# Substitutions in a minibinder against a Bacillota PLD domain protein

The target was a PLD phosphodiesterase domain-containing protein from Bacillota.

Target sequence: MKEKGESIAEESVNSIFDKDNFFSVYSNDVMNAAREILIVSPFITRKRTLQMMKYLTVALENKVRVIVVTRPGEDFKEKDRSRIQETVDIMKNAGISIIFKSQIHQKYAVIDQRLVRYGSINLLSFGNAEESIMRLDSLNIASELTCSIENM

Starting binder sequence: MRRTYILVRLPGVRTRIVIEALSDLSAEEIIEALEVMGYEEVREIDEATGEALIRAGKAARFRLPPREVRRLVRSGRRRQ

Backbone model:
């Protein structure tokens, strides 16, 4: 039986997950990244971000480039801005590159420019109970998603 | 058990996805679940069309074995 952190088997890469089963596979994909992790999460919360930091730190220690794209504080109410900045600072202090993009709505991750996680689940925030996220291996979709951030 | 080919689009993504679902469930059941879960432009296609789109680089292949198809439909029904 293969260990989750050992490798990603090509024939079992693709699936659709819900809020109850996505996290363990997602965290393993993050820890197994070899070159780059791009996370697009319009919303962030301290709790989810700290939960993910355990795995992102492993990637950073392995010299993986980690980029987070999120909404700037100006997109939120005044009362929420300091909490958001605090969470951003946690990520920045760990070595994560932060890109602010106003009014983004897509929620996805691209790992090593080919493994895609796309859906309605914010990867750095808690969401509603009935959300889903697709996991697929696609160079074309990964390239399209990466280019869309560069052109914003 | 049969293979159903379903074309979908992720919101905001131009490249499409050809889902190859192996299941005893009907195409209508699978399509409904995908629509409920937020996939766009969901429709059944034949194998030749799906393979041509993949070969042309206009769609990504997405194989779902029977257990995953059943899980998808169950999840779609709960979402309603």
């Amino acid at each position: 039986m293969k260990e989750k952190g050992e490798s990603i088997a090509e024939e079992s890469v693709n699936s659709i997950f819900d809020k109850d089963n996505f996290f363990s596979v997602y965290s393993n994909d993050v820890m197994n990244a070899a070159r780059e992790i791009l996370i697009v999460s319009p919303f962030i919360t301290r709790k989810r971000t700290l939960q993910m930091m355990k795995y992102l730190t492993v990637a950073l220690e392995n010299k993986v480039r980690v980029i987070v794209v999120t909404r700037p504080g100006e997109d939120f109410k005044e009362k929420d801005r300091s909490r958001i900045q605090e969470t951003v600072d946690i990520m920045k202090n760990a070595g994560i590159s932060i890109i602010f993009k106003s009014q983004i709505h897509q929620k996805y991750a691209v790992i090593d420019q080919r493994l895609v996680r796309y859906g309605s689940i914010n990867l750095l925030s808690f969401g509603n109970a009935e959300e889903s996220i697709m996991r697929l291996d696609s160079l074309n979709i990964a390239s399209e998603l990466t280019c869309s951030i560069e052109n914003m | 058990m049969r293979r159903t080919y379903i074309l979908v689009r992720l919101p905001g993504v131009r490249t499409r996805i050809v889902i190859e679902a192996l299941s005893d469930l009907s195409a209508e059941e699978i399509i409904e679940a995908l629509e409920v879960m937020g996939y766009e432009e969901v429709r059944e296609i034949d194998e030749a069309t799906g393979e041509a789109l993949i070969r042309a680089g206009k769609a990504a292949r997405f194989r779902l074995p029977p257990r995953e198809v059943r899980r998808l439909v169950r999840s779609g029904r709960r979402r309603q």

All structures and binding effects described here were predicted by computation, not measured.

1. Substituting E to Q at position 68 left the design about level by the score, and the starting sequence remained the running best. From the binder's third helix, glutamate had hydrogen-bonded to target S15. Glutamine kept that bond, suggesting that a neutral polar group served as well as a charged one.

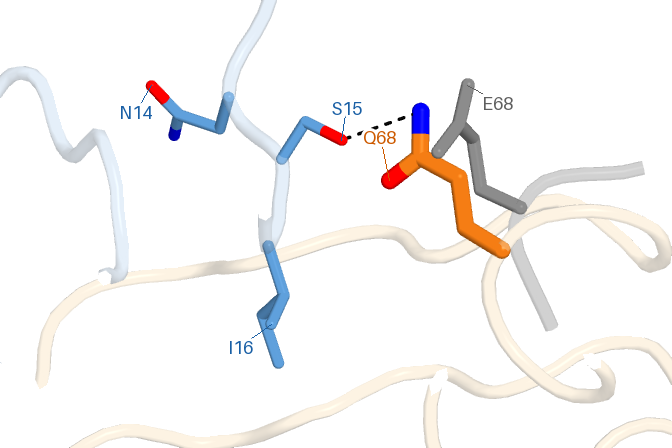
E to Q at position 68, with the old side chain gray, the new one orange and target N14, S15 and I16 blue. The close-ups each come from a single predicted structure, whose polar contacts are dashed; only those that persist from model to model count as bonds in the text.

2. R to K at position 71 made no appreciable difference and was not kept. Arginine, in the same helix, had hydrogen-bonded to target S15 and the backbone of I16, whereas the shorter lysine only grazed that stretch. New contacts elsewhere, including a salt bridge from binder R78 to target D18, may have offset the loss.

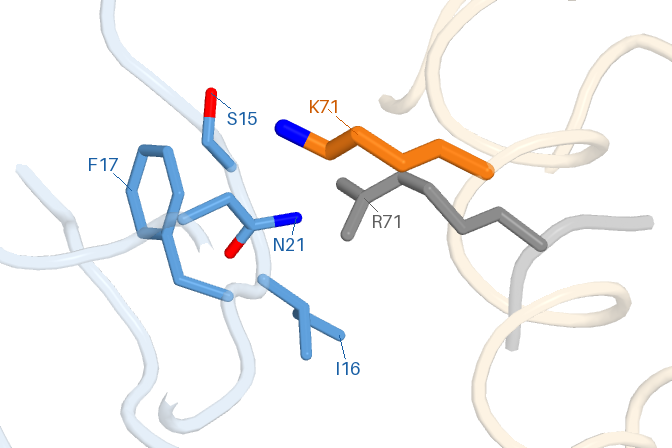
R to K at position 71, with target S15, I16, F17 and N21.

3. V to F at position 13 was far inferior by the score and was discarded. This loop valine had nestled against target Y118 and I141. With phenylalanine, no reliable bound arrangement emerged, so new contacts could not be assigned. The aromatic ring was plausibly too large for a space that accommodated a small branched side chain.

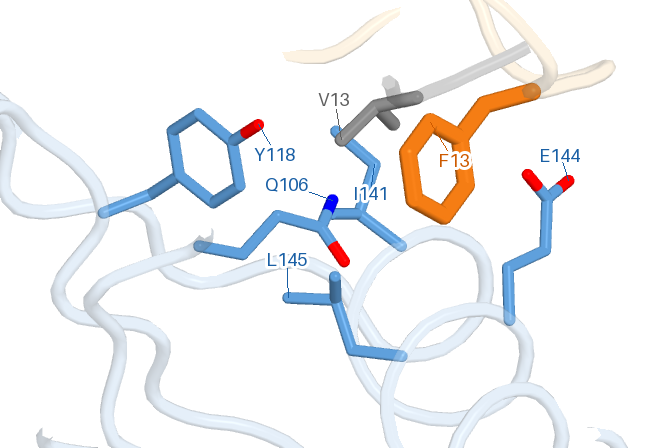
V to F at position 13, with target Y118, I141, E144 and L145.

4. This step combined L to I at position 10, F to A at position 62 and R to E at position 63. Superior by the score, it became the running best. In the loop, isoleucine lay against target Y118 as leucine had. In the third strand, phenylalanine had covered target N14, S15, I16, M134 and L136, while alanine only brushed M134 and L136. Position 63 stayed in light contact with the region around target N14. The binder shifted: its V13 left target Y118 and met E144 and L145, its R14 formed a salt bridge with target E144, and its hydrogen bonds from P11 to target Y118 and from E68 to target S15 disappeared. Removing the ring may have let it resettle, but no single substitution could be credited.

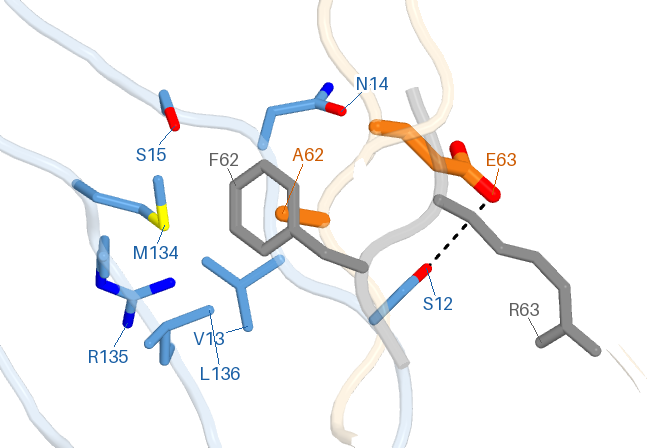
F to A at position 62 and R to E at position 63, with target N14, S15, M134 and L136.

5. With R to K at position 79, the score was essentially unchanged and the running best stood. Arginine near the end of the third helix had formed a salt bridge with target E131, and lysine found no lasting partner. That ion pair apparently contributed little, as is common for charges exposed to water.

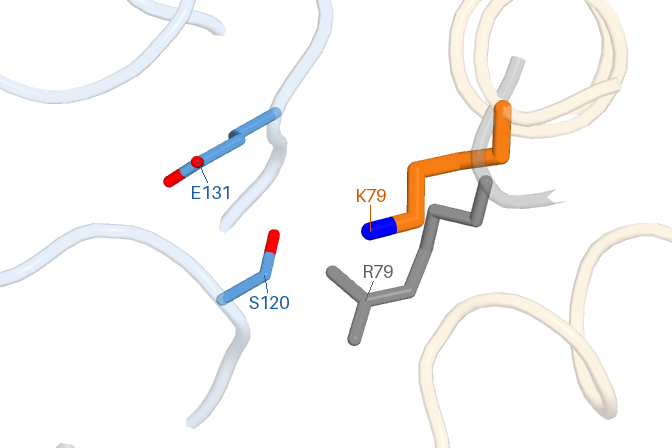
R to K at position 79, with target S120 and E131.

6. R to P at position 67 was comparable by the score and was not adopted. Neither residue held a steady contact with the target. Elsewhere, binder M37 gained contact with target G119, I133 and M134, while binder I17 lost target M134 and binder G57 lost its hydrogen bond to target N140. Proline often disrupts a helix, but no net cost appeared here.

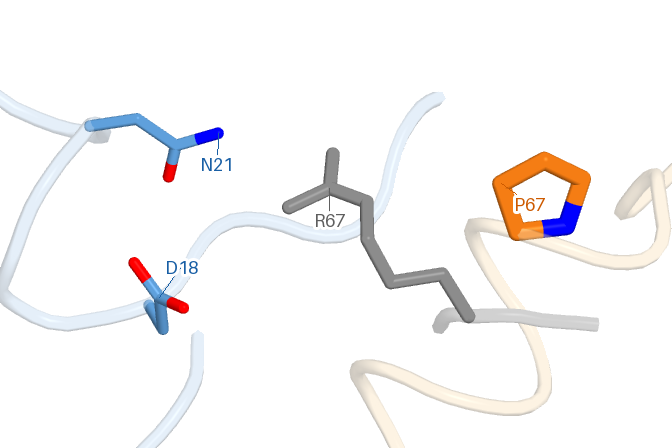
R to P at position 67, with target D18 and N21.

7. Changing I to S at position 10 gave a design far inferior by the score, so isoleucine stayed. Serine still touched target Y118 but offered its ring much less nonpolar surface. Binder Y39 also parted from that tyrosine, and target E144 lost its packing with binder V13 and its salt bridge with binder R14. A regained hydrogen bond from the backbone of binder P11 to target Y118 evidently did not compensate.

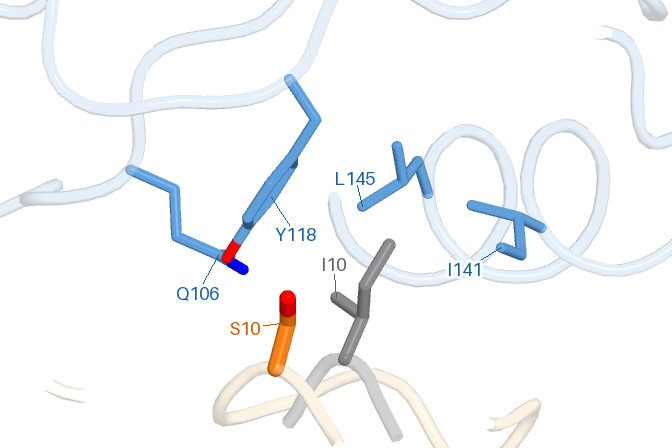
I to S at position 10, with target Q106, Y118, I141 and L145.

8. I to D at position 10 was also far inferior by the score and was dropped. Aspartate kept contact with target Y118 and added a hydrogen bond to it. However, the binder lost the hydrogen bond from P11 to target Q106, the salt bridge from R14 to target E144 and the contact of Y39 with target Y118. Together with serine, this suggested that the loop needed hydrophobic bulk here to hold the surrounding contacts in place.

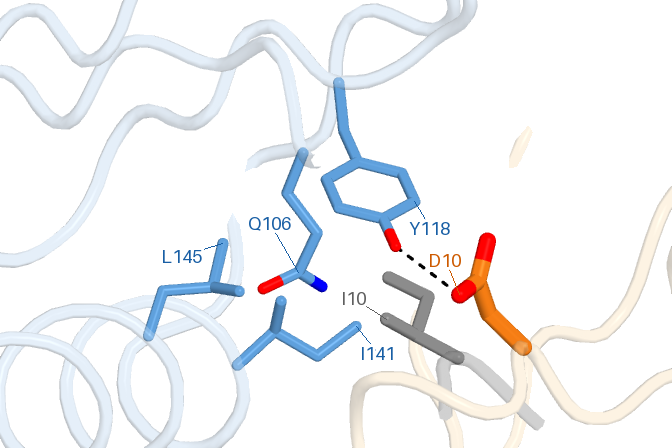
I to D at position 10, with target Q106, Y118, I141 and L145.

9. E to Y at position 68 scored on a par with the running best, which was retained. Glutamate had only skimmed target F17, whereas tyrosine leaned on D18 and hydrogen-bonded to N21. The backbone of binder E63 also gained hydrogen bonds to target N14, S15 and I16. These additions brought no clear gain in predicted binding.

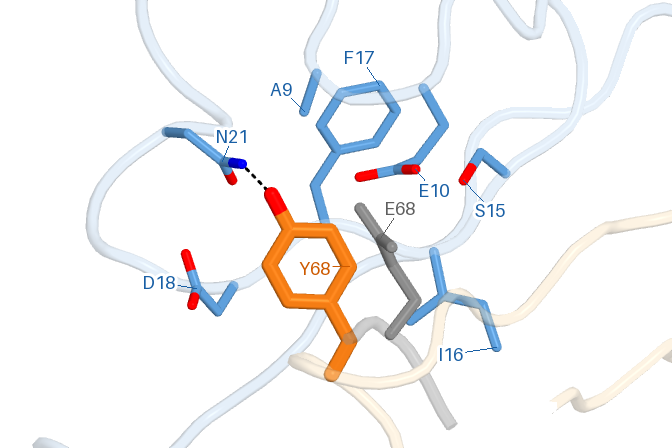
E to Y at position 68, with target F17, D18 and N21.

10. S to E at position 75 proved superior by the score and was carried forward. Serine, in the third helix, had hydrogen-bonded to the backbone of target E130. The longer glutamate lay against target E131, bringing like charges close together. Added packing may have helped, but that pairing would ordinarily repel, and the contacts did not readily explain the gain.

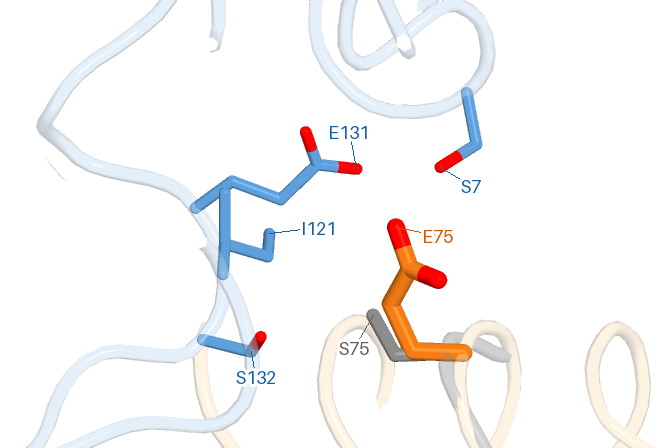
S to E at position 75, with target E131 and S132 and the old binder laid onto the new pose.

11. Together, P to K at position 11, R to E at position 71 and R to M at position 79 were inferior by the score, and none was kept. Lysine preserved the loop's backbone hydrogen bond to target Q106. Position 71 exchanged faint contacts with target E130 and E131 for one with F17, and position 79 lost its slight touch on target S120. A less rigid loop, or less positive charge facing an acidic patch, could have been responsible, but the step did not separate these effects.

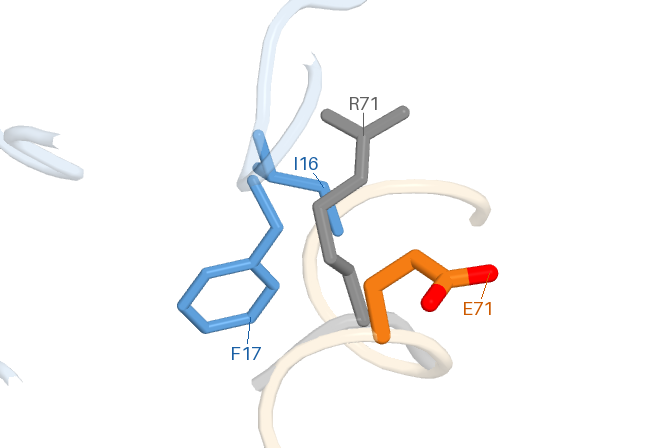
R to E at position 71, with target I16 and F17 and the old binder overlaid on the new pose.

12. E to K at position 75 was inferior by the score, leaving glutamate in place. Lysine removed the like-charge pairing with target E131, lay against both E130 and E131, and hydrogen-bonded to the E130 backbone. Binder R78 also gained a salt bridge to target E130. These seemingly favorable contacts did not account for the decline.

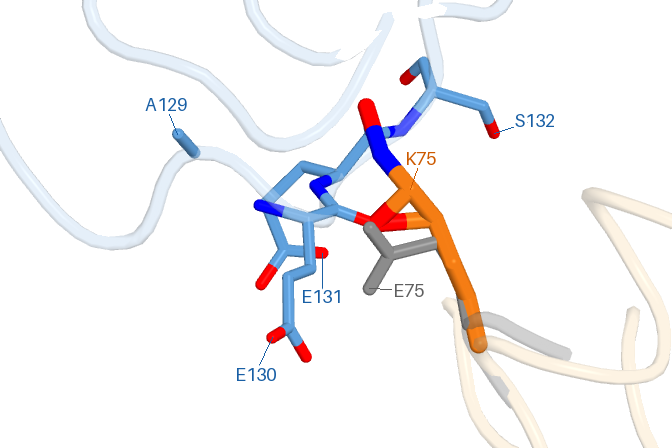
E to K at position 75, with target E130 and E131 and the old binder overlaid on the new pose.

13. The score hardly moved with R to K at position 14, and arginine was retained. The binder shifted and its G57 lost a hydrogen bond to target N140, but both residues at position 14 bonded to target E144 through the backbone. Such a bond needs no particular side chain, which probably explained the tolerance.

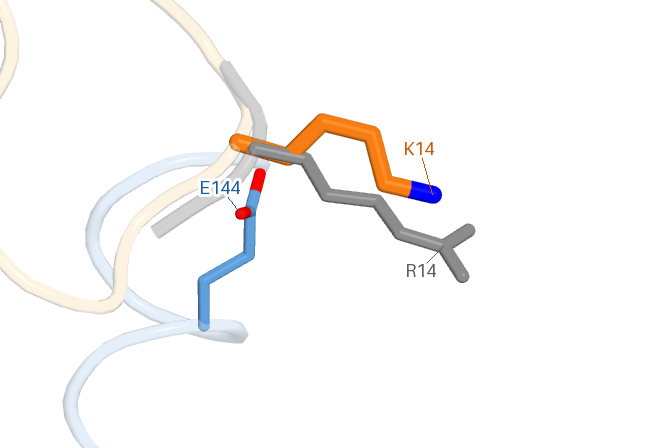
R to K at position 14, with target E144.

14. E to Q at position 68, now made in the updated running best, was again neutral by the score and was not kept. Glutamate had no steady partner in this design, while glutamine touched target I16 and F17 and hydrogen-bonded to D18. Binder E63 gained backbone bonds to target S15 and I16, and binder R71 paired with target D20, but binder E75 left target E131. The changes may have balanced out.

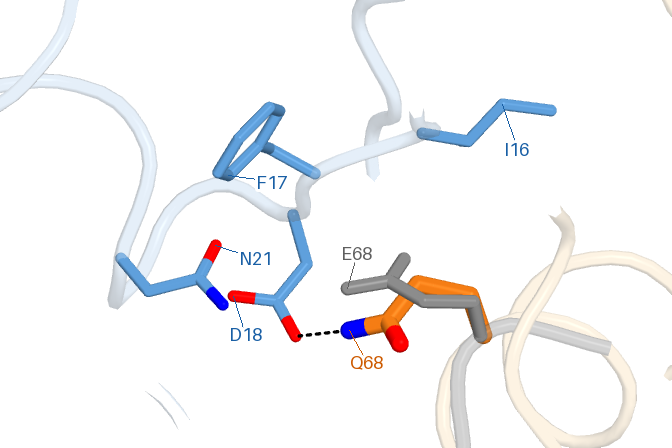
E to Q at position 68, with target I16, F17 and D18 and the old binder overlaid on the new pose.

15. T to S at position 15 came out inferior by the score and was rejected. Serine preserved this loop position's backbone and side-chain hydrogen bonds to target E144 and its contact with I141. It no longer reached target N140, which also lost its hydrogen bond with binder G57. Threonine's extra methyl group probably supplied useful packing or restrained the loop.

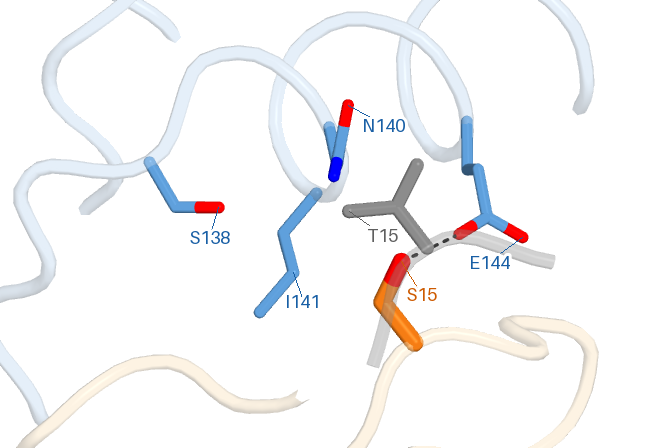
T to S at position 15, with target N140, I141 and E144.

16. R to H at position 61 roughly matched the running best and did not replace it. Arginine in the third strand had only grazed target L136, while histidine made a backbone hydrogen bond to target N14. Binder E75 also moved from target E131 to E130. Neither side chain at position 61 appeared important to recognition.

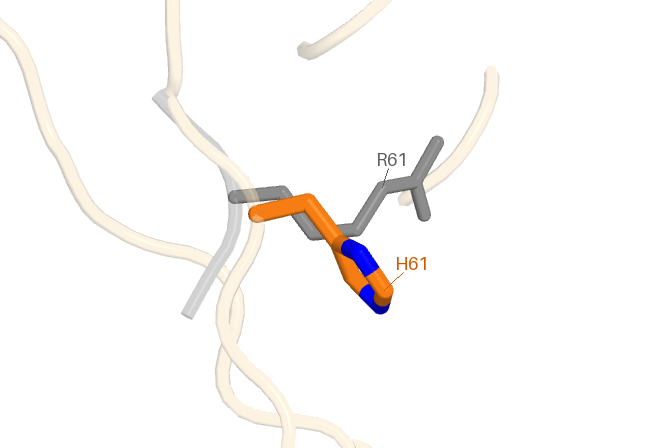
R to H at position 61, with no target residue near enough to be drawn.

17. E to L at position 75 was inferior by the score, and glutamate again stayed. Leucine rested against target D18 and E130 instead of E131. A nonpolar group may have suited these acidic neighbors poorly, although that could not explain why lysine had also fallen short. In neither case had removing the apparent repulsion helped.

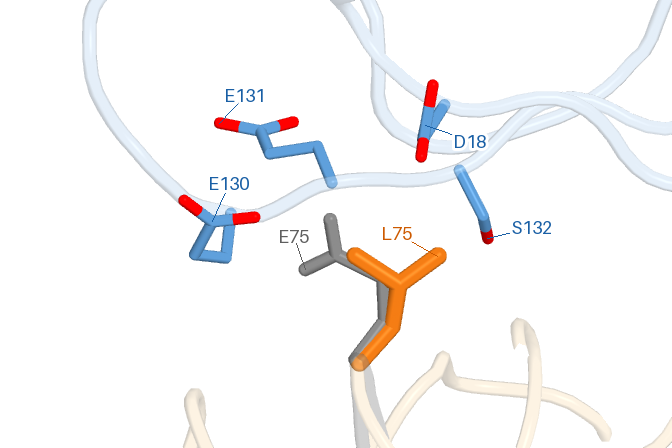
E to L at position 75, with target D18, E130 and E131 and the old binder overlaid on the new pose.

18. V to A at position 69 was superior by the score and gave a new running best. Neither residue made steady contact with the target, so the effect was presumably indirect. Binder I19 now met target I16, and binder E63 gained packing and a backbone hydrogen bond with target S15. Binder G57 lost its bond to target N140, and binder E75 its packing against target E131. Alanine, smaller and more favorable in helices, may have let the third helix and nearby strands settle differently.

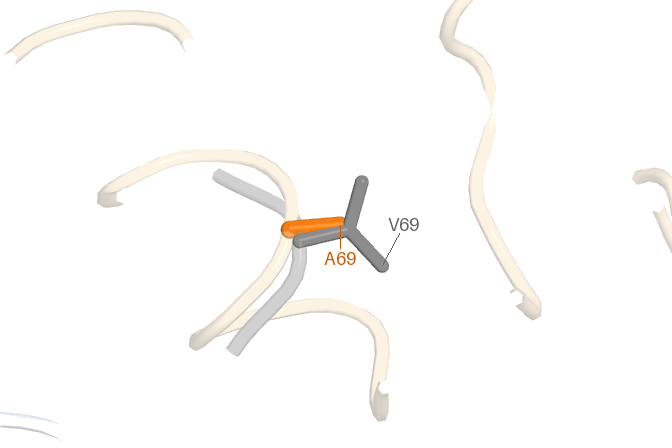
V to A at position 69, with the old binder overlaid on the new pose and no target residue near enough to be drawn.

19. R to N at position 71 was about equal by the score and was not adopted. Arginine had formed salt bridges with target D18, D20 and E130, whereas asparagine only hydrogen-bonded to D18. New salt bridges from binder R67 to target D20 and from binder R14 to target E144 may have made up the difference.

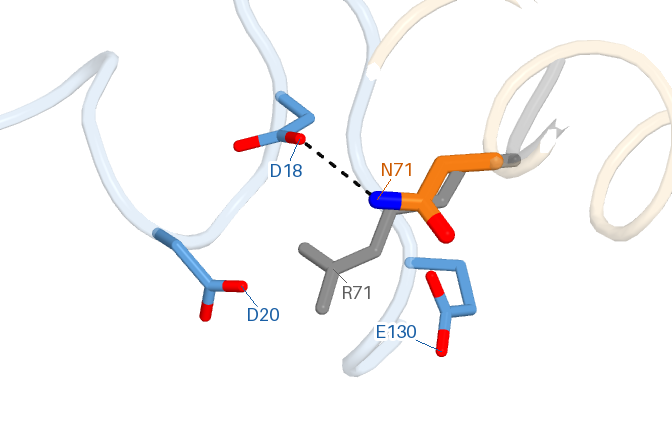
R to N at position 71, with target D18, D20 and E130.

The best design overall came from step 18. It was far superior to the start by the score, and its interface was predicted with confidence. It carried L to I at position 10, F to A at position 62, R to E at position 63, V to A at position 69 and S to E at position 75.

Final binder sequence: MRRTYILVRIPGVRTRIVIEALSDLSAEEIIEALEVMGYEEVREIDEATGEALIRAGKAARAELPPREARRLVREGRRRQ

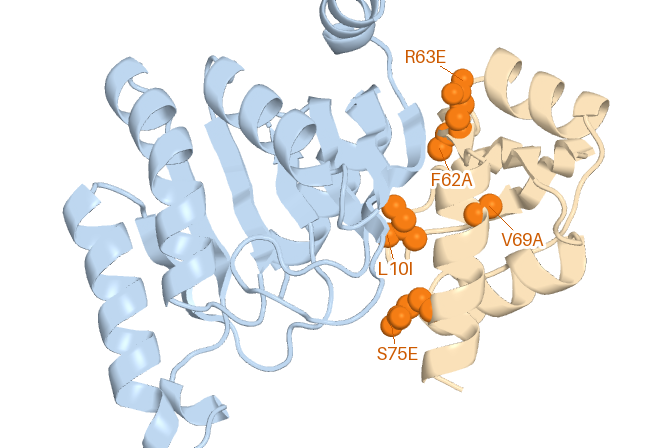
The final complex, with the target pale blue, the binder pale orange and side chains that differ from the start as orange spheres.

The predictions favored a closely fitted loop against target Y118 and the helix bearing N140, I141, E144 and L145. On the binder, that meant a branched hydrophobic residue at position 10, compact valine at 13 and threonine at 15, with backbone hydrogen bonds from 11 and 14. Serine or aspartate at 10 and phenylalanine at 13 were the clearest choices to avoid.

In the best model, binder I17, I19, Y39 and L64, none of them varied, covered the target's nonpolar I16, M134 and L136, while the backbone of binder E63 paired with the target strand from N14 to I16. Alanine was favored at binder position 69, and at 62 as part of a combined change.

Along the binder's third helix, R67, R71 and R74 met the acidic target residues D18, D20 and E130, although single replacements at binder positions 67, 68, 71 and 79 changed predicted binding little. Position 75 was more selective: despite its acidic surroundings, the predictions favored glutamate over serine, lysine and leucine.